Mutational analysis of a minibinder against a DUF1311 domain-containing protein

The target is a DUF1311 domain-containing protein from Thiotrichaceae.

Target sequence: MRVHYGIALSLCLLSTPALALKCNPEGTQMEMNQCAADDFAKADQALNDAYQALRKKYKDNKPYLKQLKQAQRAWIKFRDAELAAMFACDDEMRMCWGSMYPLLHLYEKETLTENRTKQLKLYLEKGPNPAAGAMESTSQ

Starting binder, the first parent: NLLGFPPNLTEAKDFFRFQRKAVRVLKKLLKKLRDSTDPEEAEDIRDEMRRVFQEYDEQLAIYEAANQ

Modelled complex:
């Protein structure tokens, strides 16, 4: 078990199965999971693009860039906590939710990520604190 | 069955139609859960999602056993 000669090569070979799967939304569960993973990867890229566009637009405002970085780090932690709360379980996740859990988790992660991208795009269009913050100020 | 299918789906066409329905229903429930602001309503939605997951896993096991 602690034999690790060729670890990098073995891990690379064992990692290749994910590259063999095609997205098929009407296929097996693994093929549907691949579609959801691809869709999340697109949403993640769009978020990163919006974040970098903000950094470029406000490149001369160092106090804002510092706080924007902290806000983005905090949002990532919030996203992961939100997902954990939505699927809260006092047992193993597959015991509570069954075999479709990875699919549903990816769908929600994509949705939360897309919502954040919309917020960052509002900052690009309207400045760092557009009226969209008013919905957050009505928290119960 | 919660999803309106007979039990014991052994043919691929029938099982994959059932699977697509399960995904659609779970997506709708996930949206309702995301939008819910009432803890009792949220737990009712989670309970319904768990029942759909359980029905899906039961049918998957039957389908896989028939197609080994």

Every structure described here, like every gain, loss or lack of change, is computed rather than measured.

(1) With Q19→Y and K27→Y in binder helix 1, the mutant scores far below the parent. Q19 hydrogen-bonds to the backbone of target G27; Y19 gives up this bond and lies against target M32, M100 and L103. Y27 leaves target Y107 for E108 and a hydrogen bond to T111. Binder L33 and R46 also lose contacts around target A85 and M86, suggesting that the added bulk shifts how the binder sits.

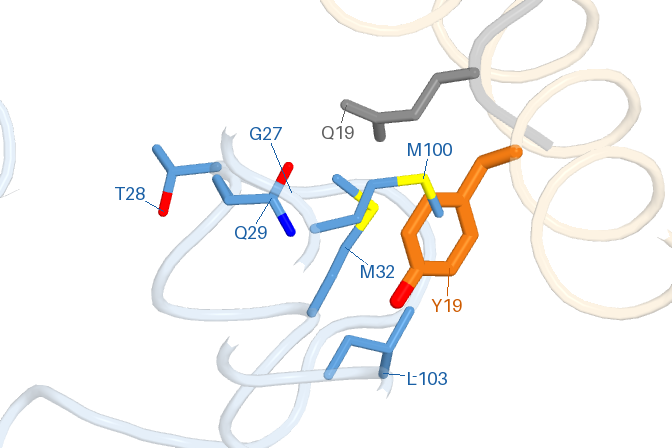
Q19→Y beside target G27, M32, M100 and L103, with the old side chain in gray, the new in orange and target residues in blue. Only one of the repeated predictions is pictured each time, with dashes for its possible hydrogen bonds; the description keeps to bonds found in a majority of the models.

(2) V23→L in helix 1 and A42→R in helix 2 together come out ahead in the prediction. The longer leucine keeps target M100 and exchanges M32 for L103. Where A42 has no stable contact, R42 forms a salt bridge with target E82. Binder L30 also trades target E108 for Y107, while binder R46 loses its bond to the target M86 backbone. Either hydrophobic fit or the new charge pair could explain the gain. Both mutations pass into the new parent.

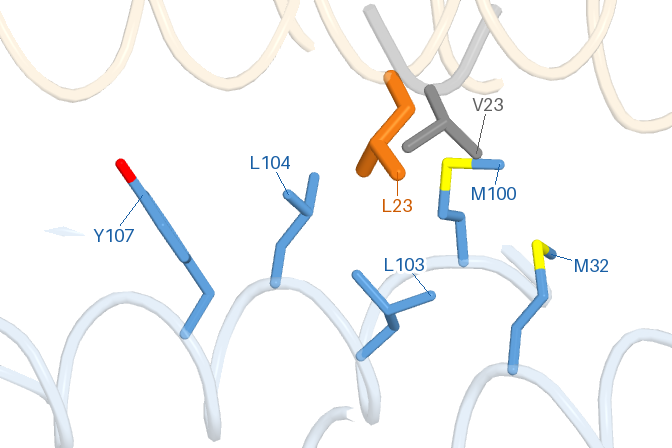
V23→L with target M32, M100, L103, L104 and Y107.

(3) The helix 1 pair L30→P and R34→Q falls far behind in the prediction. In the parent, L30 nestles among target F87, L104 and Y107, and R34 pairs with target E108. The mutant cannot be placed reliably on the target. Proline probably disturbs the helix, and glutamine lacks the charge for a salt bridge, but their effects cannot be separated.

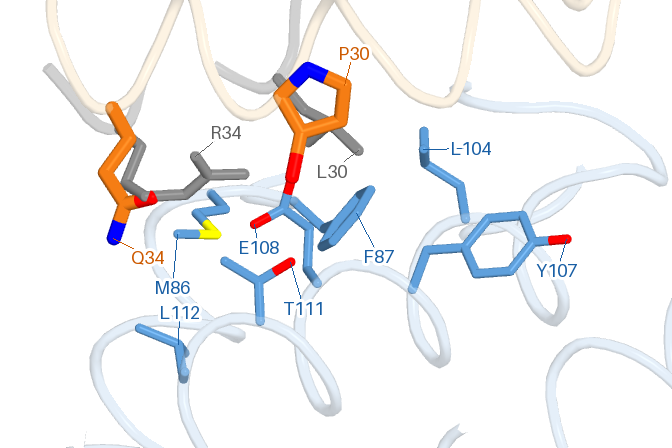
L30→P and R34→Q with target F87, L104, Y107, E108 and T111.

(4) Combining R46→G and F53→E in helix 2 puts the mutant far below the parent. Glycine loses both the arginine's hydrogen bond to the target A85 backbone and its contact with target W97. F53 spans target W97, G98, M100, Y101 and L104, whereas E53 reaches only W97. Binder contacts with target E82, M86 and F87 also disappear. A charge on this largely nonpolar patch is plausibly costly, as is a flexible glycine within a helix.

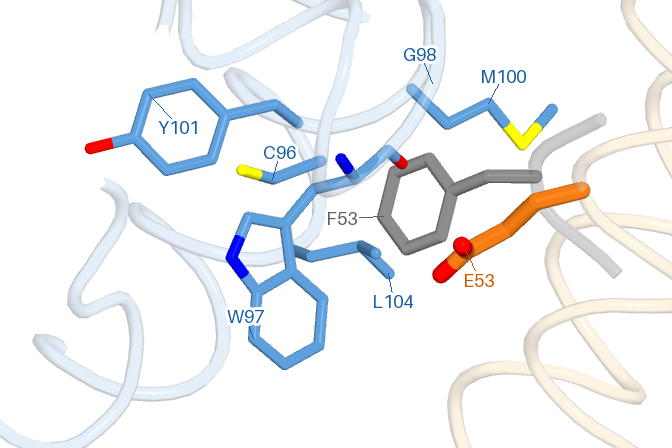
F53→E with target W97, G98, M100, Y101 and L104.

(5) The mutant carrying F53→K and Y56→F, both in helix 2, scores far below the parent. Its position on the target is too uncertain to assign contacts. Lysine would bring a charge to the hydrophobic surface around target W97 and M100, and phenylalanine lacks the hydroxyl with which Y56 can hydrogen-bond to target Q29. Either may contribute.

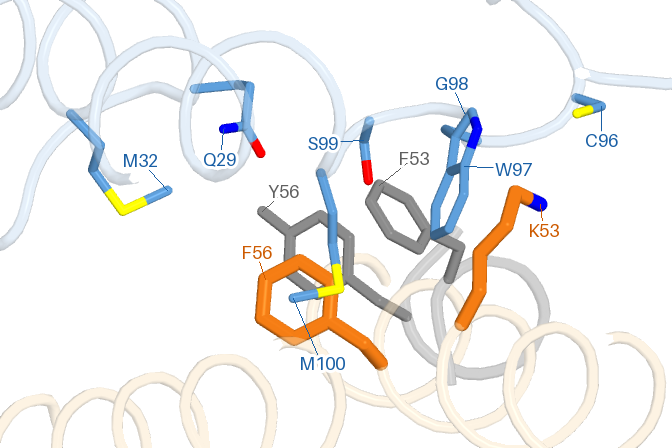
F53→K and Y56→F with target Q29, M32, W97 and M100.

(6) L23→M in helix 1 and M49→L in helix 2 leave the mutant far behind in the prediction. Both positions keep their target partners, M100 and L103 for residue 23 and W97 for residue 49, so the local contacts do not explain the drop. Elsewhere, binder R46 gains hydrogen bonds to the target backbone, but binder R42 loses its salt bridge and F53 parts from target G98 and Y101. The altered side-chain shapes may reseat helix 2.

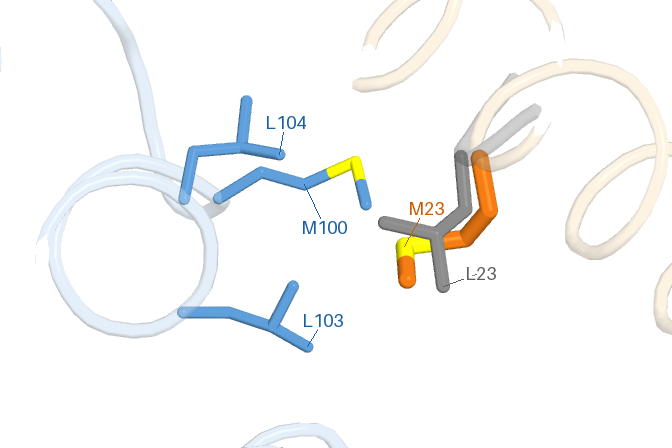
L23→M with target M100, L103 and L104.

(7) With R34→K in helix 1 and Y56→F in helix 2, the design comes out behind by a large margin. K34 retains the salt bridge to target E108 but touches target M86 in place of T111. F56 stays against target Q29 and M100 without the hydrogen bond to Q29. Again binder R46 gains backbone bonds as R42 loses target E82. The reach of arginine, the tyrosine hydroxyl, or both appear to matter.

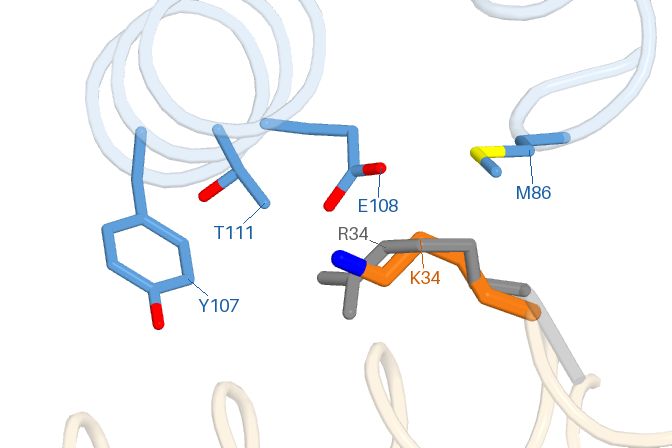
R34→K with target M86, Y107, E108 and T111.

(8) L26→F in helix 1, paired with R46→Y in helix 2, scores far below the parent. F26 meets target M100 and L104 just as leucine does, but Y46 finds no lasting partner, forfeiting the contacts with target A85 and W97. Binder L30, L33 and R34 lose target Y107, M86 and T111, respectively. The missing arginine is a likely cause, although the larger ring at 26 could also displace helix 1.

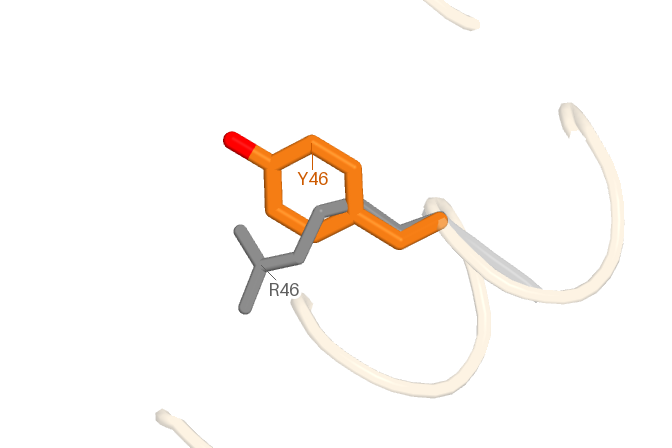
R46→Y with the old binder laid onto the new pose and no target residue near enough to draw.

(9) The prediction places K27→L in helix 1 with R50→I in helix 2 far behind the parent. L27 keeps target Y107 and adds L104, while the shorter, branched I50 keeps target W97 but loses C96. Binder R46 no longer bonds to the target A85 backbone, and binder R34 leaves target T111. Long, flexible side chains may suit one or both positions better than compact hydrophobic ones.

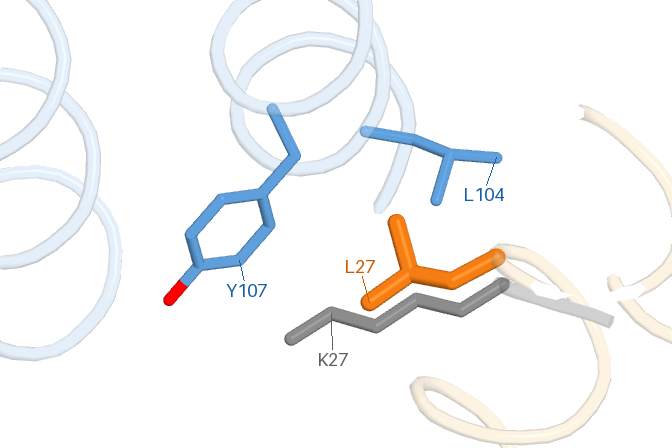
K27→L with target L104 and Y107.

(10) F53→L and D57→K, both in helix 2, score far below the parent. L53 still covers target W97, M100 and L104, though not G98 or Y101. D57 hydrogen-bonds to both the backbone and the side chain of target S99, whereas K57 makes no persistent contact. Lysine cannot accept hydrogen bonds as a carboxylate does, which may explain much of the loss. Binder R46 and R50 also let go of target A85 and W97, respectively.

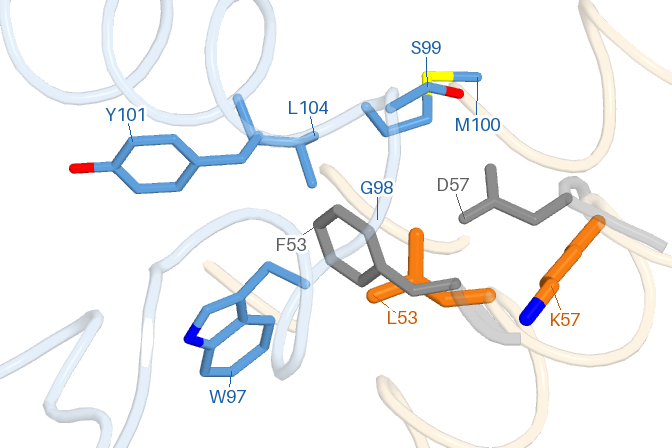
F53→L and D57→K with target W97, G98, S99, M100, Y101 and L104.

(11) With F16→R in helix 1 and F53→A in helix 2, the mutant scores above the parent. R16 rests on target G27 as phenylalanine does and adds a hydrogen bond to its backbone. A53 retains only target W97, yet binder Y56 and D57 gain close contact with target Q29 and S99, respectively. The small side chain may let helix 2 settle closer, though the gain could equally come from R16. Both mutations are carried forward in the new parent.

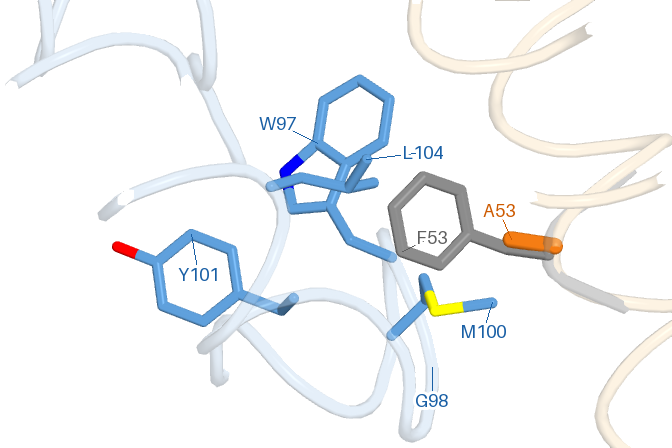
F53→A with target W97, G98, M100, Y101 and L104.

(12) L30→F in helix 1 and Y56→W in helix 2 come out behind in the prediction. F30 keeps target F87 and L104 but exchanges Y107 for E108. W56 preserves the hydrogen bond to target Q29 and spreads over M32, M100 and L103. Meanwhile, binder Q19 and L23 lose their hold on those same nonpolar residues, so the indole seems to displace existing contacts rather than add to them.

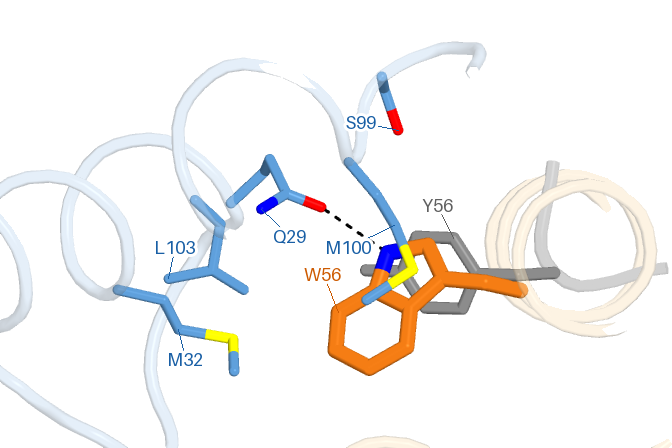
Y56→W with target Q29, M32, M100 and L103.

(13) The mutant bearing A12→D in helix 1 and E48→Q in helix 2 scores about level with the parent. Neither position engages the target consistently before or after mutation, which probably explains why the changes in charge are tolerated. The parent is retained.

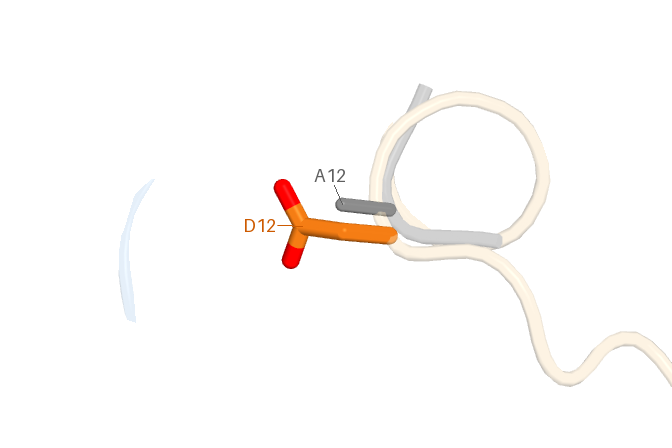
A12→D, with no target residue close enough to be shown.

(14) R16→K and Q19→M, both in helix 1, leave the prediction essentially unchanged. K16 hydrogen-bonds to the backbone of target E26 instead of G27, and M19 lies against target M32 as glutamine does. Each replacement appears to do much the same job as the residue before it, and neither is carried forward.

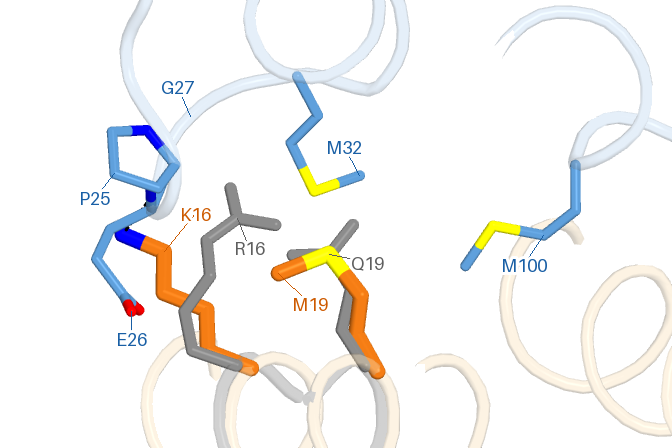
R16→K and Q19→M with target E26, G27, M32 and M100.

(15) Together, K27→N and L30→Q in helix 1 fall far below the parent. No dependable arrangement of the complex emerges. In the parent, K27 lies along target Y107, and L30 contacts target F87, L104 and Y107. A polar amide probably suits the leucine's hydrophobic site poorly, and asparagine offers little of lysine's long aliphatic stem to the tyrosine ring.

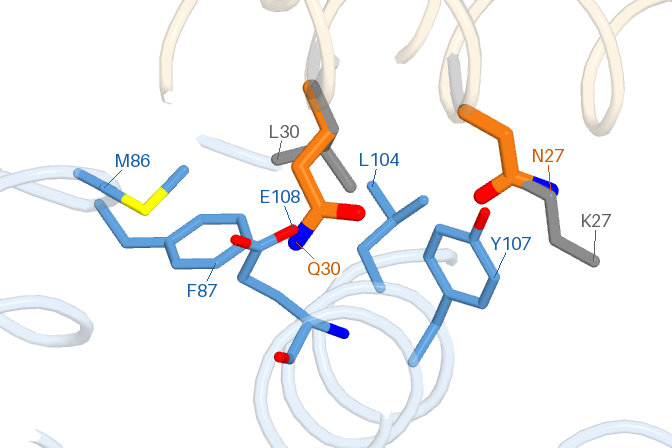
K27→N and L30→Q, with the mutant laid onto the parent's pose, beside target F87, L104, Y107 and E108.

(16) R34→E in helix 1 and R50→I in helix 2 put the mutant behind in the prediction. E34 replaces the salt bridge to target E108 with a close approach of negative charges, which is expected to be repulsive. I50 again keeps target W97 without C96, and binder R46 loses its own contact with W97. Both mutations may share the cost.

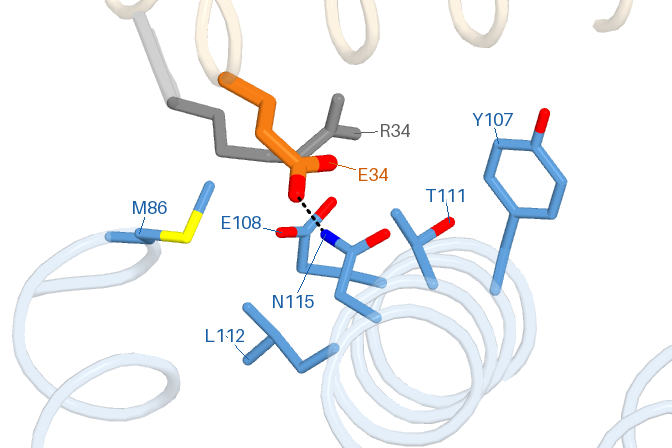
R34→E with target M86, Y107, E108 and T111.

The best design overall is mutant 11, which carries F16→R, V23→L, A42→R and F53→A. It scores far above the starting binder, and its interface is predicted with confidence.

Final sequence: NLLGFPPNLTEAKDFRRFQRKALRVLKKLLKKLRDSTDPEEREDIRDEMRRVAQEYDEQLAIYEAANQ

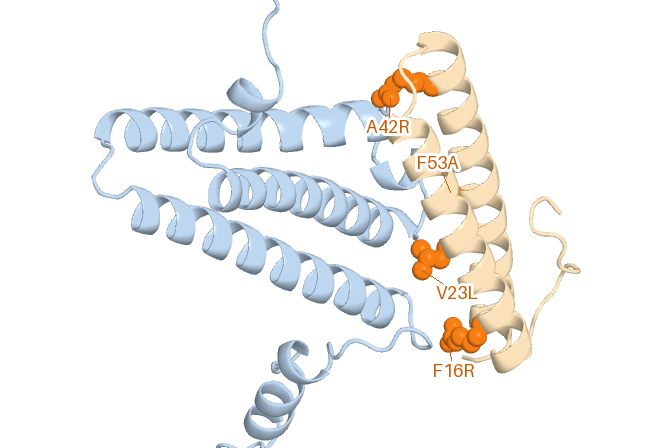
The final complex, with the target in pale blue, the binder in pale orange and side chains that differ from the start as orange spheres.

The predictions favor a binder whose helix 1 presents leucines at 23, 26, 30 and 33 to the nonpolar surface formed by target M86, F87, M100, L103, L104 and Y107. Long basic side chains accompany them: K27 along target Y107, R34 paired with target E108, and arginine or lysine at 16 bonding to the target backbone around E26 and G27. On helix 2, the favored arrangement gathers R46, M49, R50 and a nonpolar residue at 53, where alanine suffices, around target W97. Binder R46, Y56 and D57 supply hydrogen bonds to target A85, Q29 and S99, respectively. The role of binder R42 is less certain, since its salt bridge to target E82 is not among the final contacts.

Because the mutations come in pairs, what to avoid at any single binder position remains an inference. The predictions argue against proline or a polar residue at 30, a charge at 53, charge reversal at 34 or 57, and loss of the hydrogen-bonding groups at 46 and 56. They also disfavor added aromatic bulk at the interface, where new contacts repeatedly come at the expense of existing ones.